A nanobody against an Impact N-terminal domain

The surface covered by this nanobody was made mainly of two helices and the loops beside them. It offered nonpolar side chains and exposed glycines, bordered by polar and charged residues. The target was an Impact N-terminal domain-containing protein from the Terrabacteria group. All structures and outcomes described here were computed, and none was measured in an experiment.

Target sequence: MKLLNTYTLEVKKSKFICYYYEVNTVEEVKNIIESLKKEHKKARHIPYAYKIDQIIKKSDDKEPSGTSGMPILNIIEKNNLNHVLIAVVRYFGGIKLGAGGLIRAYGNAAKEGIKVN

Starting nanobody: EVQLVESGGGLVQAGGFLRLSCELRGSTLGNVFIAWFRQAPGKEREFVAGMGDEPVYEEFVKGRFTISRDNAKSTVYLQMSSLKPEDTAIYFCARLGVLPSLPDSADDFYWGRGTQVTVSS

The predicted pose of the binder on its target:
Amino acid sequence: MKLLNTYTLEVKKSKFICYYYEVNTVEEVKNIIESLKKEHKKARHIPYAYKIDQIIKKSDDKEPSGTSGMPILNIIEKNNLNHVLIAVVRYFGGIKLGAGGLIRAYGNAAKEGIKVN
Amino acid sequence: EVQLVESGGGLVQAGGFLRLSCELRGSTLGNVFIAWFRQAPGKEREFVAGMGDEPVYEEFVKGRFTISRDNAKSTVYLQMSSLKPEDTAIYFCARLGVLPSLPDSADDFYWGRGTQVTVSS
Repeated sequence: MKLLNTYTLEVKKSKFICYYYEVNTVEEVKNIIESLKKEHKKARHIPYAYKIDQIIKKSDDKEPSGTSGMPILNIIEKNNLNHVLIAVVRYFGGIKLGAGGLIRAYGNAAKEGIKVN
Repeated sequence: EVQLVESGGGLVQAGGFLRLSCELRGSTLGNVFIAWFRQAPGKEREFVAGMGDEPVYEEFVKGRFTISRDNAKSTVYLQMSSLKPEDTAIYFCARLGVLPSLPDSADDFYWGRGTQVTVSS
């Protein structure tokens, strides 16, 4: 597994920290997610999506249904990425974004997170 | 080849109701996320409601609208009630592009053409 990029987006004082990984196995994904939970113990949400050939998974991690995992997976699919994990750590900034705001924030964080250079 | 076809818009009096339909042609609903957005004159498109595994609603809906799906008809519905003049807008059906066979687009969504909803006082 290899960390390819990180990107931080701020929206209404909420922080969205995108971690973009190359991964080869589901076990690597599990280890990365556990590591992010340990590093970000105060974060209430770490939504993610990954694709490893035919294995495609997404998680909203207690965000409202469809507002986080699906926007992230959409970025993987639109860019024809494979053997990747995108995880986004969210810290709530005190201002609610609404469901539409979350969809846009998670999608934008992932979209910028995959820009490697 | 894959199309989103909206219907059910029209003119209605305040307090009335409408049912909007969004048919996904050329594909099945499957595990896609279908959403309704709206755009009033001079405003940006705003999220109204979405349907993946479960419904999700924007705050201004306040239980007045209900989103549902019929997989057999490849259709998502927006049941609108207690309509207000402020709900006047073009309502767009939109789909996140998670199907690999769809053409890529410049934005995150594949959009239908929209259906006009006009609520008179």

Numbering runs sequentially along each chain, not by an antibody scheme. At the start, binder Phe33 and Phe47 lay against target Ile103 and neighbouring residues, while binder Glu58 hydrogen-bonded to the backbone of target Ala99 and Gly100. The binder's CDR3 loop reached the helix carrying target Met70, Asn74 and Lys78.

The first mutant combined p.Asp53Trp in CDR2 with p.Leu96Gln in CDR3, and it underperformed badly in silico. Asp53 had only grazed target Lys58 and Ser65, whereas Leu96 had rested on target Met70, Pro71 and Asn74. The mutant could not be placed reliably. A polar amide may suit that largely nonpolar patch poorly, but the bulky tryptophan could also have been responsible.

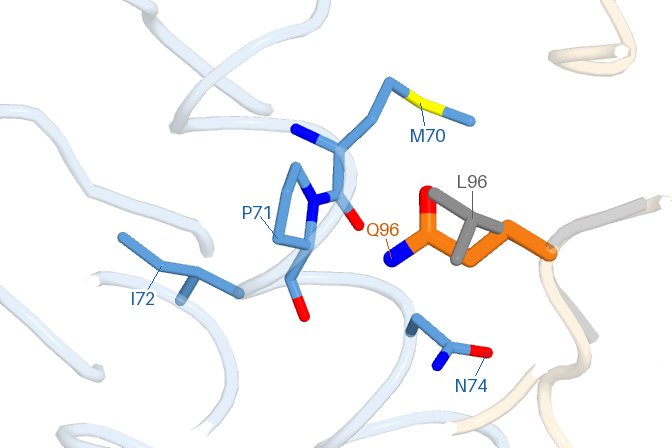
Mutation p.Leu96Gln laid onto the earlier pose near target Met70, Pro71 and Asn74, with the old side chain gray, the new one orange and target residues blue. Throughout, dashed lines are the polar contacts of just the one model drawn; the discussion ignores those that don't recur across predictions.

With p.Phe33Thr, in CDR1, predicted binding was greatly reduced. The phenyl ring had covered target Gly66 and Ile103, and no dependable binding arrangement emerged without it. Threonine was probably too short and polar to fill that space.

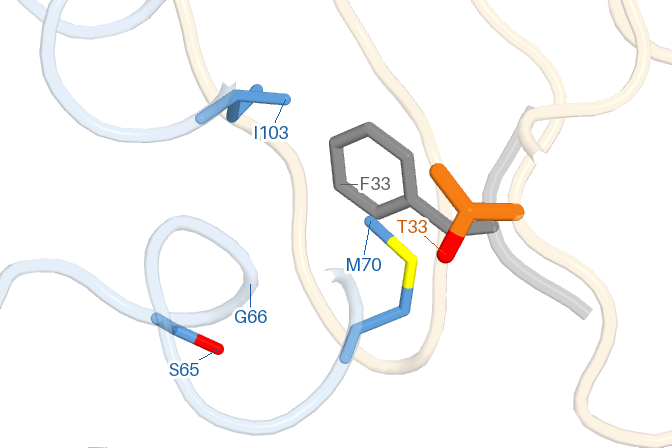
Mutation p.Phe33Thr beside target Gly66, Met70 and Ile103.

Three CDR3 mutations, p.Leu96Phe, p.Ser105Asp and p.Phe109Met, together gave a poorer predicted binder. Phe96 kept the leucine's partners and also reached target Ile103, but Met109 lost the contact that Phe109 had made with that isoleucine. Asp105 gave up the serine's faint touch on target Lys78. Losing the ring at 109 may have mattered, though it was not tested alone. The starting nanobody remained the best design so far.

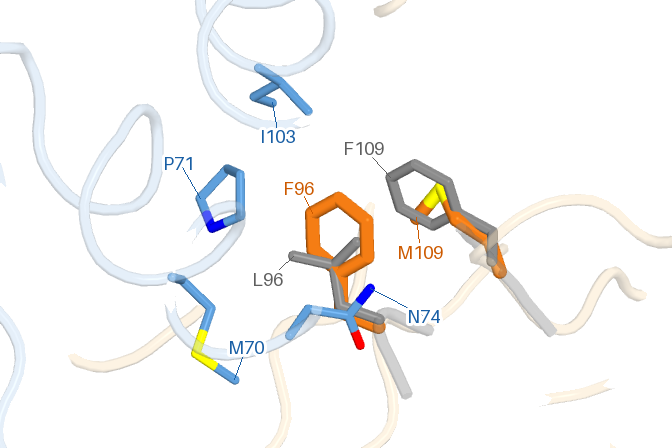
Mutations p.Leu96Phe and p.Phe109Met with target Met70, Pro71, Asn74 and Ile103.

Next came p.Glu54Asn and p.Val56His in CDR2, with p.Pro100Asn in CDR3. The modelled interface deteriorated sharply. Val56 had sat against target Thr67, Glu54 had brushed target Ser65, and Pro100 had no stable partner. Histidine might crowd the target loop, but with no trustworthy pose for the mutant, the cause stayed uncertain.

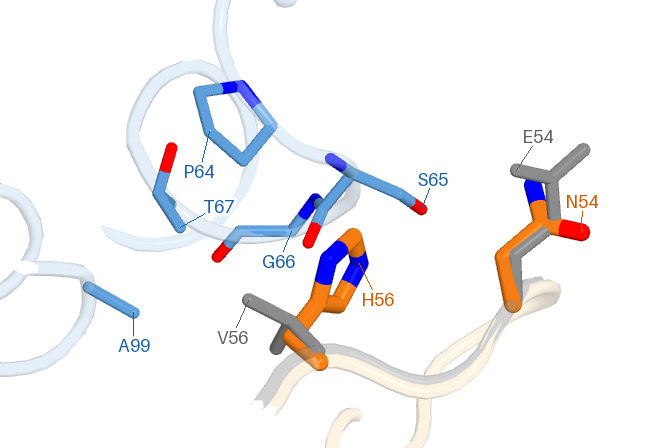
Mutations p.Val56His and p.Glu54Asn laid onto the earlier pose near target Ser65, Gly66 and Thr67.

The mutant carrying p.Val98Gly, p.Pro100Gly and p.Asp108Gly, all in CDR3, outperformed the starting design in silico. Position 98 lost most of its contact with target Glu77, and position 100 still had no partner. Position 108 gave up salt bridges to target Lys78 and Lys111 but kept its backbone hydrogen bond to target Asn74. These losses do not explain the gain, although glycines may have let the loop settle more comfortably. All three mutations were carried forward.

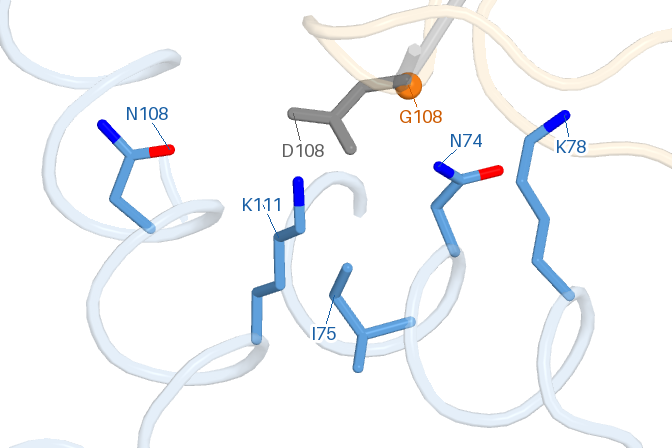
Mutation p.Asp108Gly near target Asn74, Lys78 and Lys111.

On that background, p.Gly108Ser reduced predicted binding. The backbone hydrogen bond to target Asn74 disappeared, the serine found no lasting partner, and the nanobody moved on the target. A small hydroxyl group apparently offered nothing to offset the lost bond.

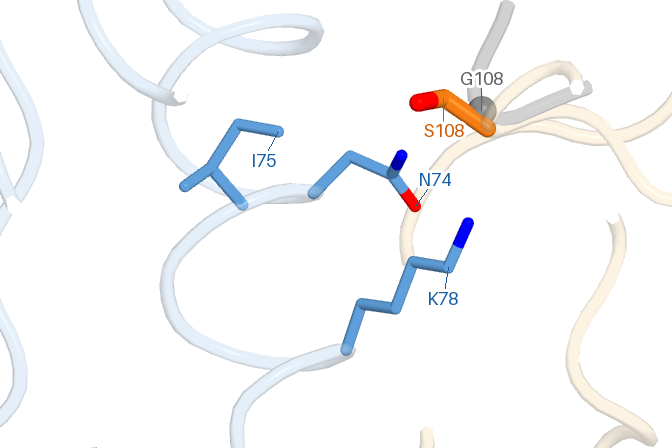
Mutation p.Gly108Ser near target Asn74, Ile75 and Lys78.

At the same position, p.Gly108Leu improved the modelled interface. Leucine preserved the backbone bond to target Asn74 and added contact with target Arg104 and Gly107, while the backbone of binder Ala106 gained a hydrogen bond to target Lys111. A glycine in a helix leaves room for an incoming nonpolar group, and the stem of an arginine can flank it, which plausibly explains the fit. This became the best design so far.

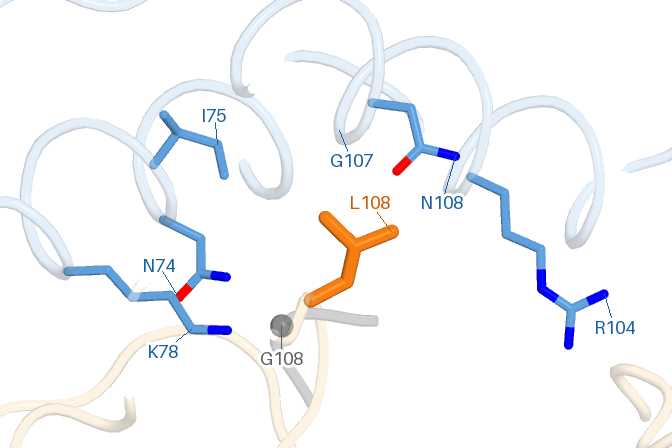
Mutation p.Gly108Leu with target Asn74, Arg104 and Gly107.

One residue earlier in CDR3, p.Asp107Asn produced a poorer predicted binder. The backbone of Asp107 had hydrogen-bonded to target Lys78. Asparagine made no persistent contact, and the bond from binder Ala106 to target Lys111 vanished too. As the two side chains are similar in size, the negative charge may have helped hold the loop near these lysines.

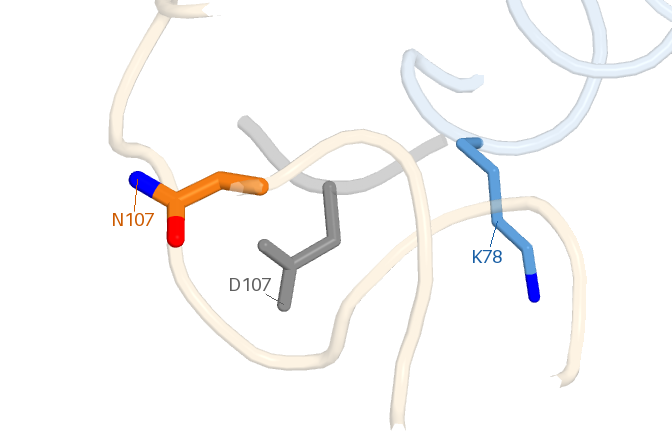
Mutation p.Asp107Asn beside target Lys78.

The single mutation p.Leu96Arg underperformed by a wide margin in silico. Leucine's contacts with target Met70, Pro71 and Asn74 gave way to a complex that could not be modelled with confidence. Burying a long, charged side chain against methionine and proline is probably costly, a reading consistent with the earlier glutamine mutant.

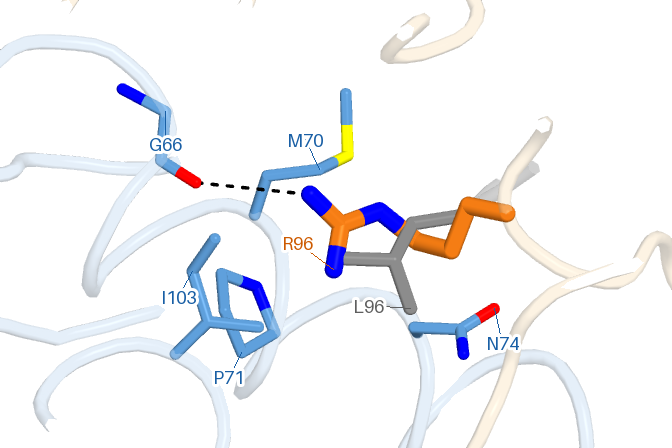
Mutation p.Leu96Arg among target Met70, Pro71, Asn74 and Ile103.

Pairing p.Val56Glu in CDR2 with p.Asp104Pro in CDR3 left predicted binding much reduced. Val56 had been in light contact with target Pro64, Ser65, Thr67 and Ala99, and Asp104 with target Lys78. No convincing pose remained. Glutamate could have been awkward among those uncharged residues, or proline could have bent CDR3 unfavourably.

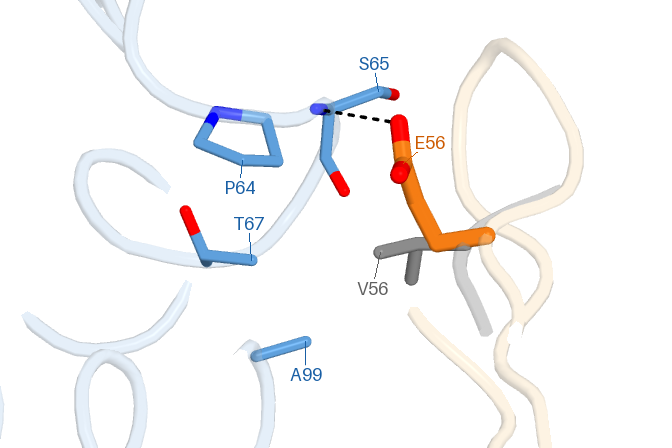
Mutation p.Val56Glu near target Pro64, Ser65, Thr67 and Ala99.

The CDR3 pair p.Leu102Tyr and p.Ser105Lys made a better predicted binder. Leu102 had not engaged the target, but tyrosine hydrogen-bonded to target Asn74 and leaned on target Lys78, as its hydroxyl and flat ring are suited to do. Where Ser105 had skimmed target Lys78 and Lys111, Lys105 bonded to Lys78 through its backbone. The two contributions could not be separated, and both mutations were kept.

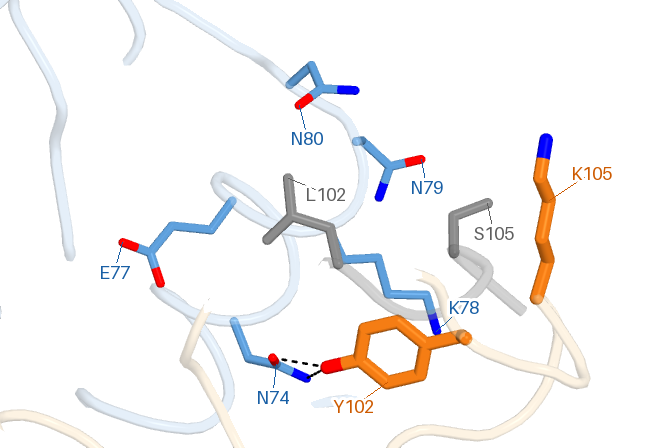
Mutations p.Ser105Lys and p.Leu102Tyr near target Asn74, Glu77 and Lys78.

When p.Lys105Tyr followed, the modelled interface deteriorated. The nanobody repositioned, and in place of the backbone bond to target Lys78, the tyrosine bonded to the backbone of target Gly100 and Gly101 and lay against target Gly100 and Arg104. Meanwhile, binder Gly97 lost its bond to target Asn74, binder Tyr102 left target Lys78, and binder Ala106 released target Lys111. The new contacts seemingly did not repay those losses.

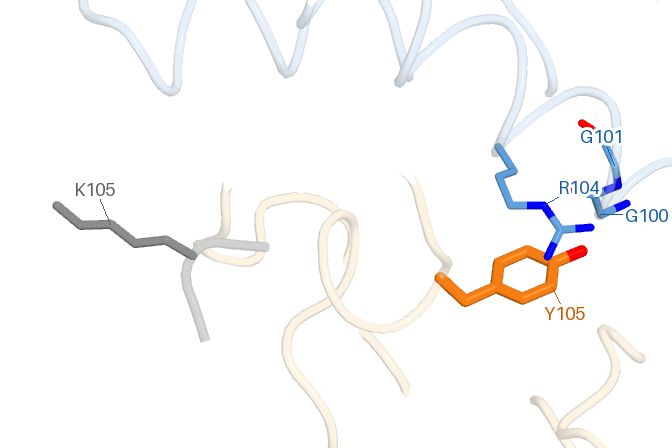
Mutation p.Lys105Tyr near target Gly100, Gly101 and Arg104, with the old binder laid onto the new pose.

Restoring two starting residues, through p.Tyr102Leu and p.Leu108Asp, gave a far poorer predicted binder. Leu102 lost the tyrosine's contacts. Asp108 kept the backbone bond to target Asn74 and formed a salt bridge with target Lys78, but no longer covered target Arg104 and Gly107. Binder residues 105 and 107 also lost their backbone bonds to Lys78. The salt bridge was evidently not enough to make up for the combined changes.

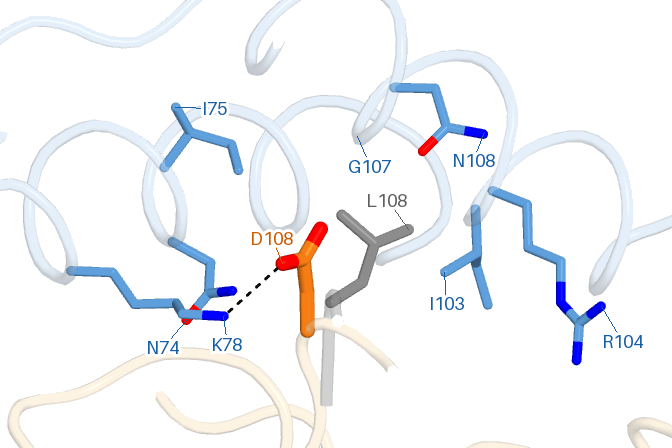
Mutation p.Leu108Asp with target Asn74, Lys78, Arg104 and Gly107.

A mutant with p.Asp53Asn in CDR2 and p.Gly97Thr and p.Gly98Lys in CDR3 underperformed heavily in silico. Position 53 had no regular partner before or after. Thr97 retained the backbone bond to target Asn74 and added packing and a hydrogen bond with target Lys78. Position 98 traded slight contact with target Glu77 for slight contact with target Asn74 and Lys78, and binder Leu99 reached target Lys78 and Asn80. These gains leave the result unexplained, although placing one lysine near another may have been unfavourable.

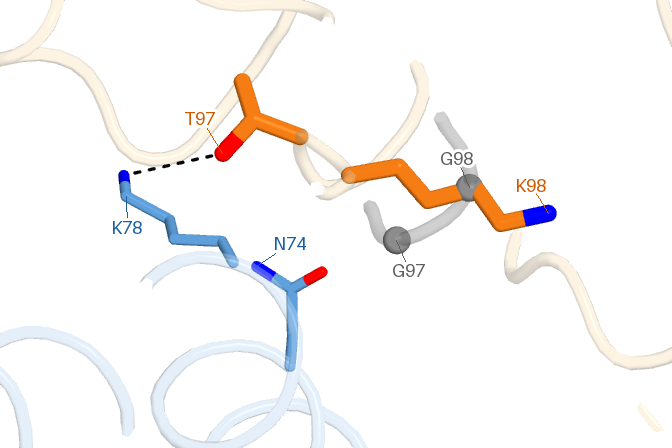
Mutations p.Gly97Thr and p.Gly98Lys near target Asn74 and Lys78, with the old binder laid onto the new pose.

With p.Gly97Asp alone, predicted binding was improved. The aspartate only grazed target Asn74, where glycine had made a backbone bond, and the nanobody settled differently. Binder Phe37 met target Arg104, binder Glu54 hydrogen-bonded to target Ser65, and binder Val56 replaced Phe33 against target Gly66. Binder Tyr102 and Lys105 lost their packing and backbone bond, respectively, with target Lys78. The benefit probably came from the rearrangement rather than any direct contact of the aspartate. This mutant became the best design so far.

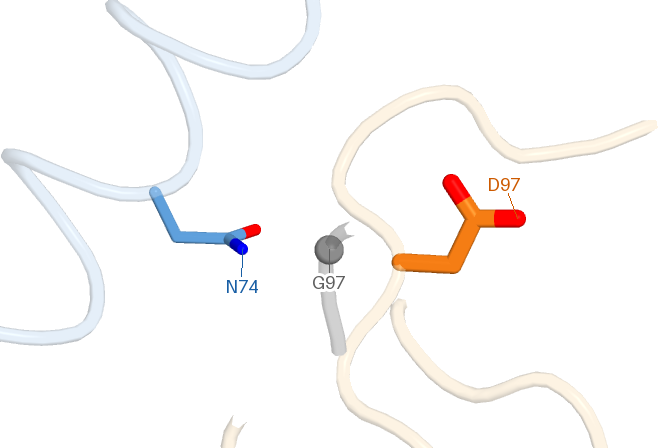
Mutation p.Gly97Asp beside target Asn74, with the old binder laid onto the new pose.

Combining p.Phe33Ile in CDR1 with p.Leu99Phe in CDR3 made the modelled interface deteriorate steeply. Phe33 had spanned target Met70 and Ile103, whereas isoleucine touched target Met70 and Pro71. Phe99 pressed on target Lys78 and Asn79, where leucine had only brushed target Asn79 and Lys111. Binder Asn31 gained contact with target Glu77, but binder Leu96 left target Met70. Losing the ring at 33 is a plausible cause, given the threonine result, though this mutant did not isolate it.

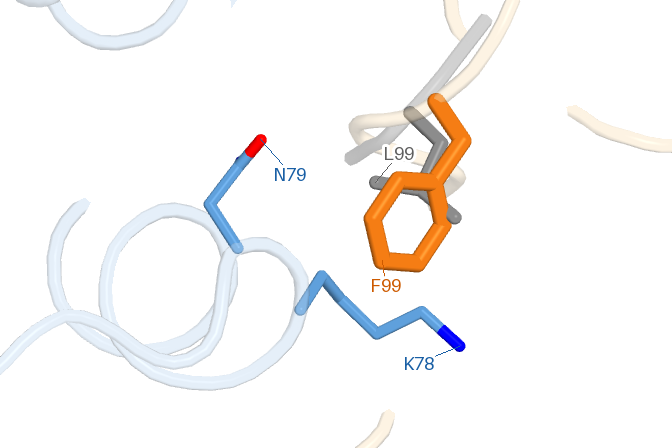
Mutation p.Leu99Phe beside target Lys78 and Asn79.

The best design overall was the p.Gly97Asp mutant, a far better predicted binder than the start, with a confidently modelled interface. Relative to the starting nanobody, it carried p.Gly97Asp, p.Val98Gly, p.Pro100Gly, p.Leu102Tyr, p.Ser105Lys and p.Asp108Leu.

Final nanobody: EVQLVESGGGLVQAGGFLRLSCELRGSTLGNVFIAWFRQAPGKEREFVAGMGDEPVYEEFVKGRFTISRDNAKSTVYLQMSSLKPEDTAIYFCARLDGLGSYPDKADLFYWGRGTQVTVSS

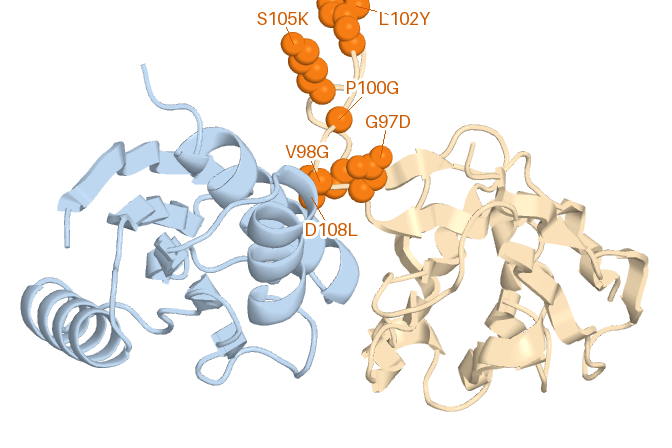
The whole final complex, with the target pale blue, the binder pale orange and side chains that differ from the start as orange spheres.

For this target, the predictions favored nonpolar cover of both helices: an aromatic ring at binder position 33 across target Met70 and Ile103, leucine at 96 against target Met70 and Asn74, and leucine at 108 against target Arg104, Gly107 and Asn108. Framework Phe47 and Phe37, never varied, extended this cover at target Ile103 and Arg104.

Around that centre, the final model placed acidic binder residues. Asp107 paired with target Arg104 and Asp53 with target Lys58, while Glu54 and Glu58 hydrogen-bonded near target Gly66 and Ala99, although Glu54 also sat close to the like charge of target Asp60. The predictions favored aspartate at 97 as well, apparently for its effect on the pose.

They disfavored a small polar residue at binder position 33, a positive charge at 96, tyrosine at 105, loss of the charge at 107 and serine at 108. Replacing Val56 with a larger polar residue looked risky too, though it was only tried alongside other mutations. Above all, they favored keeping the nonpolar centre intact over collecting extra contacts around target Lys78.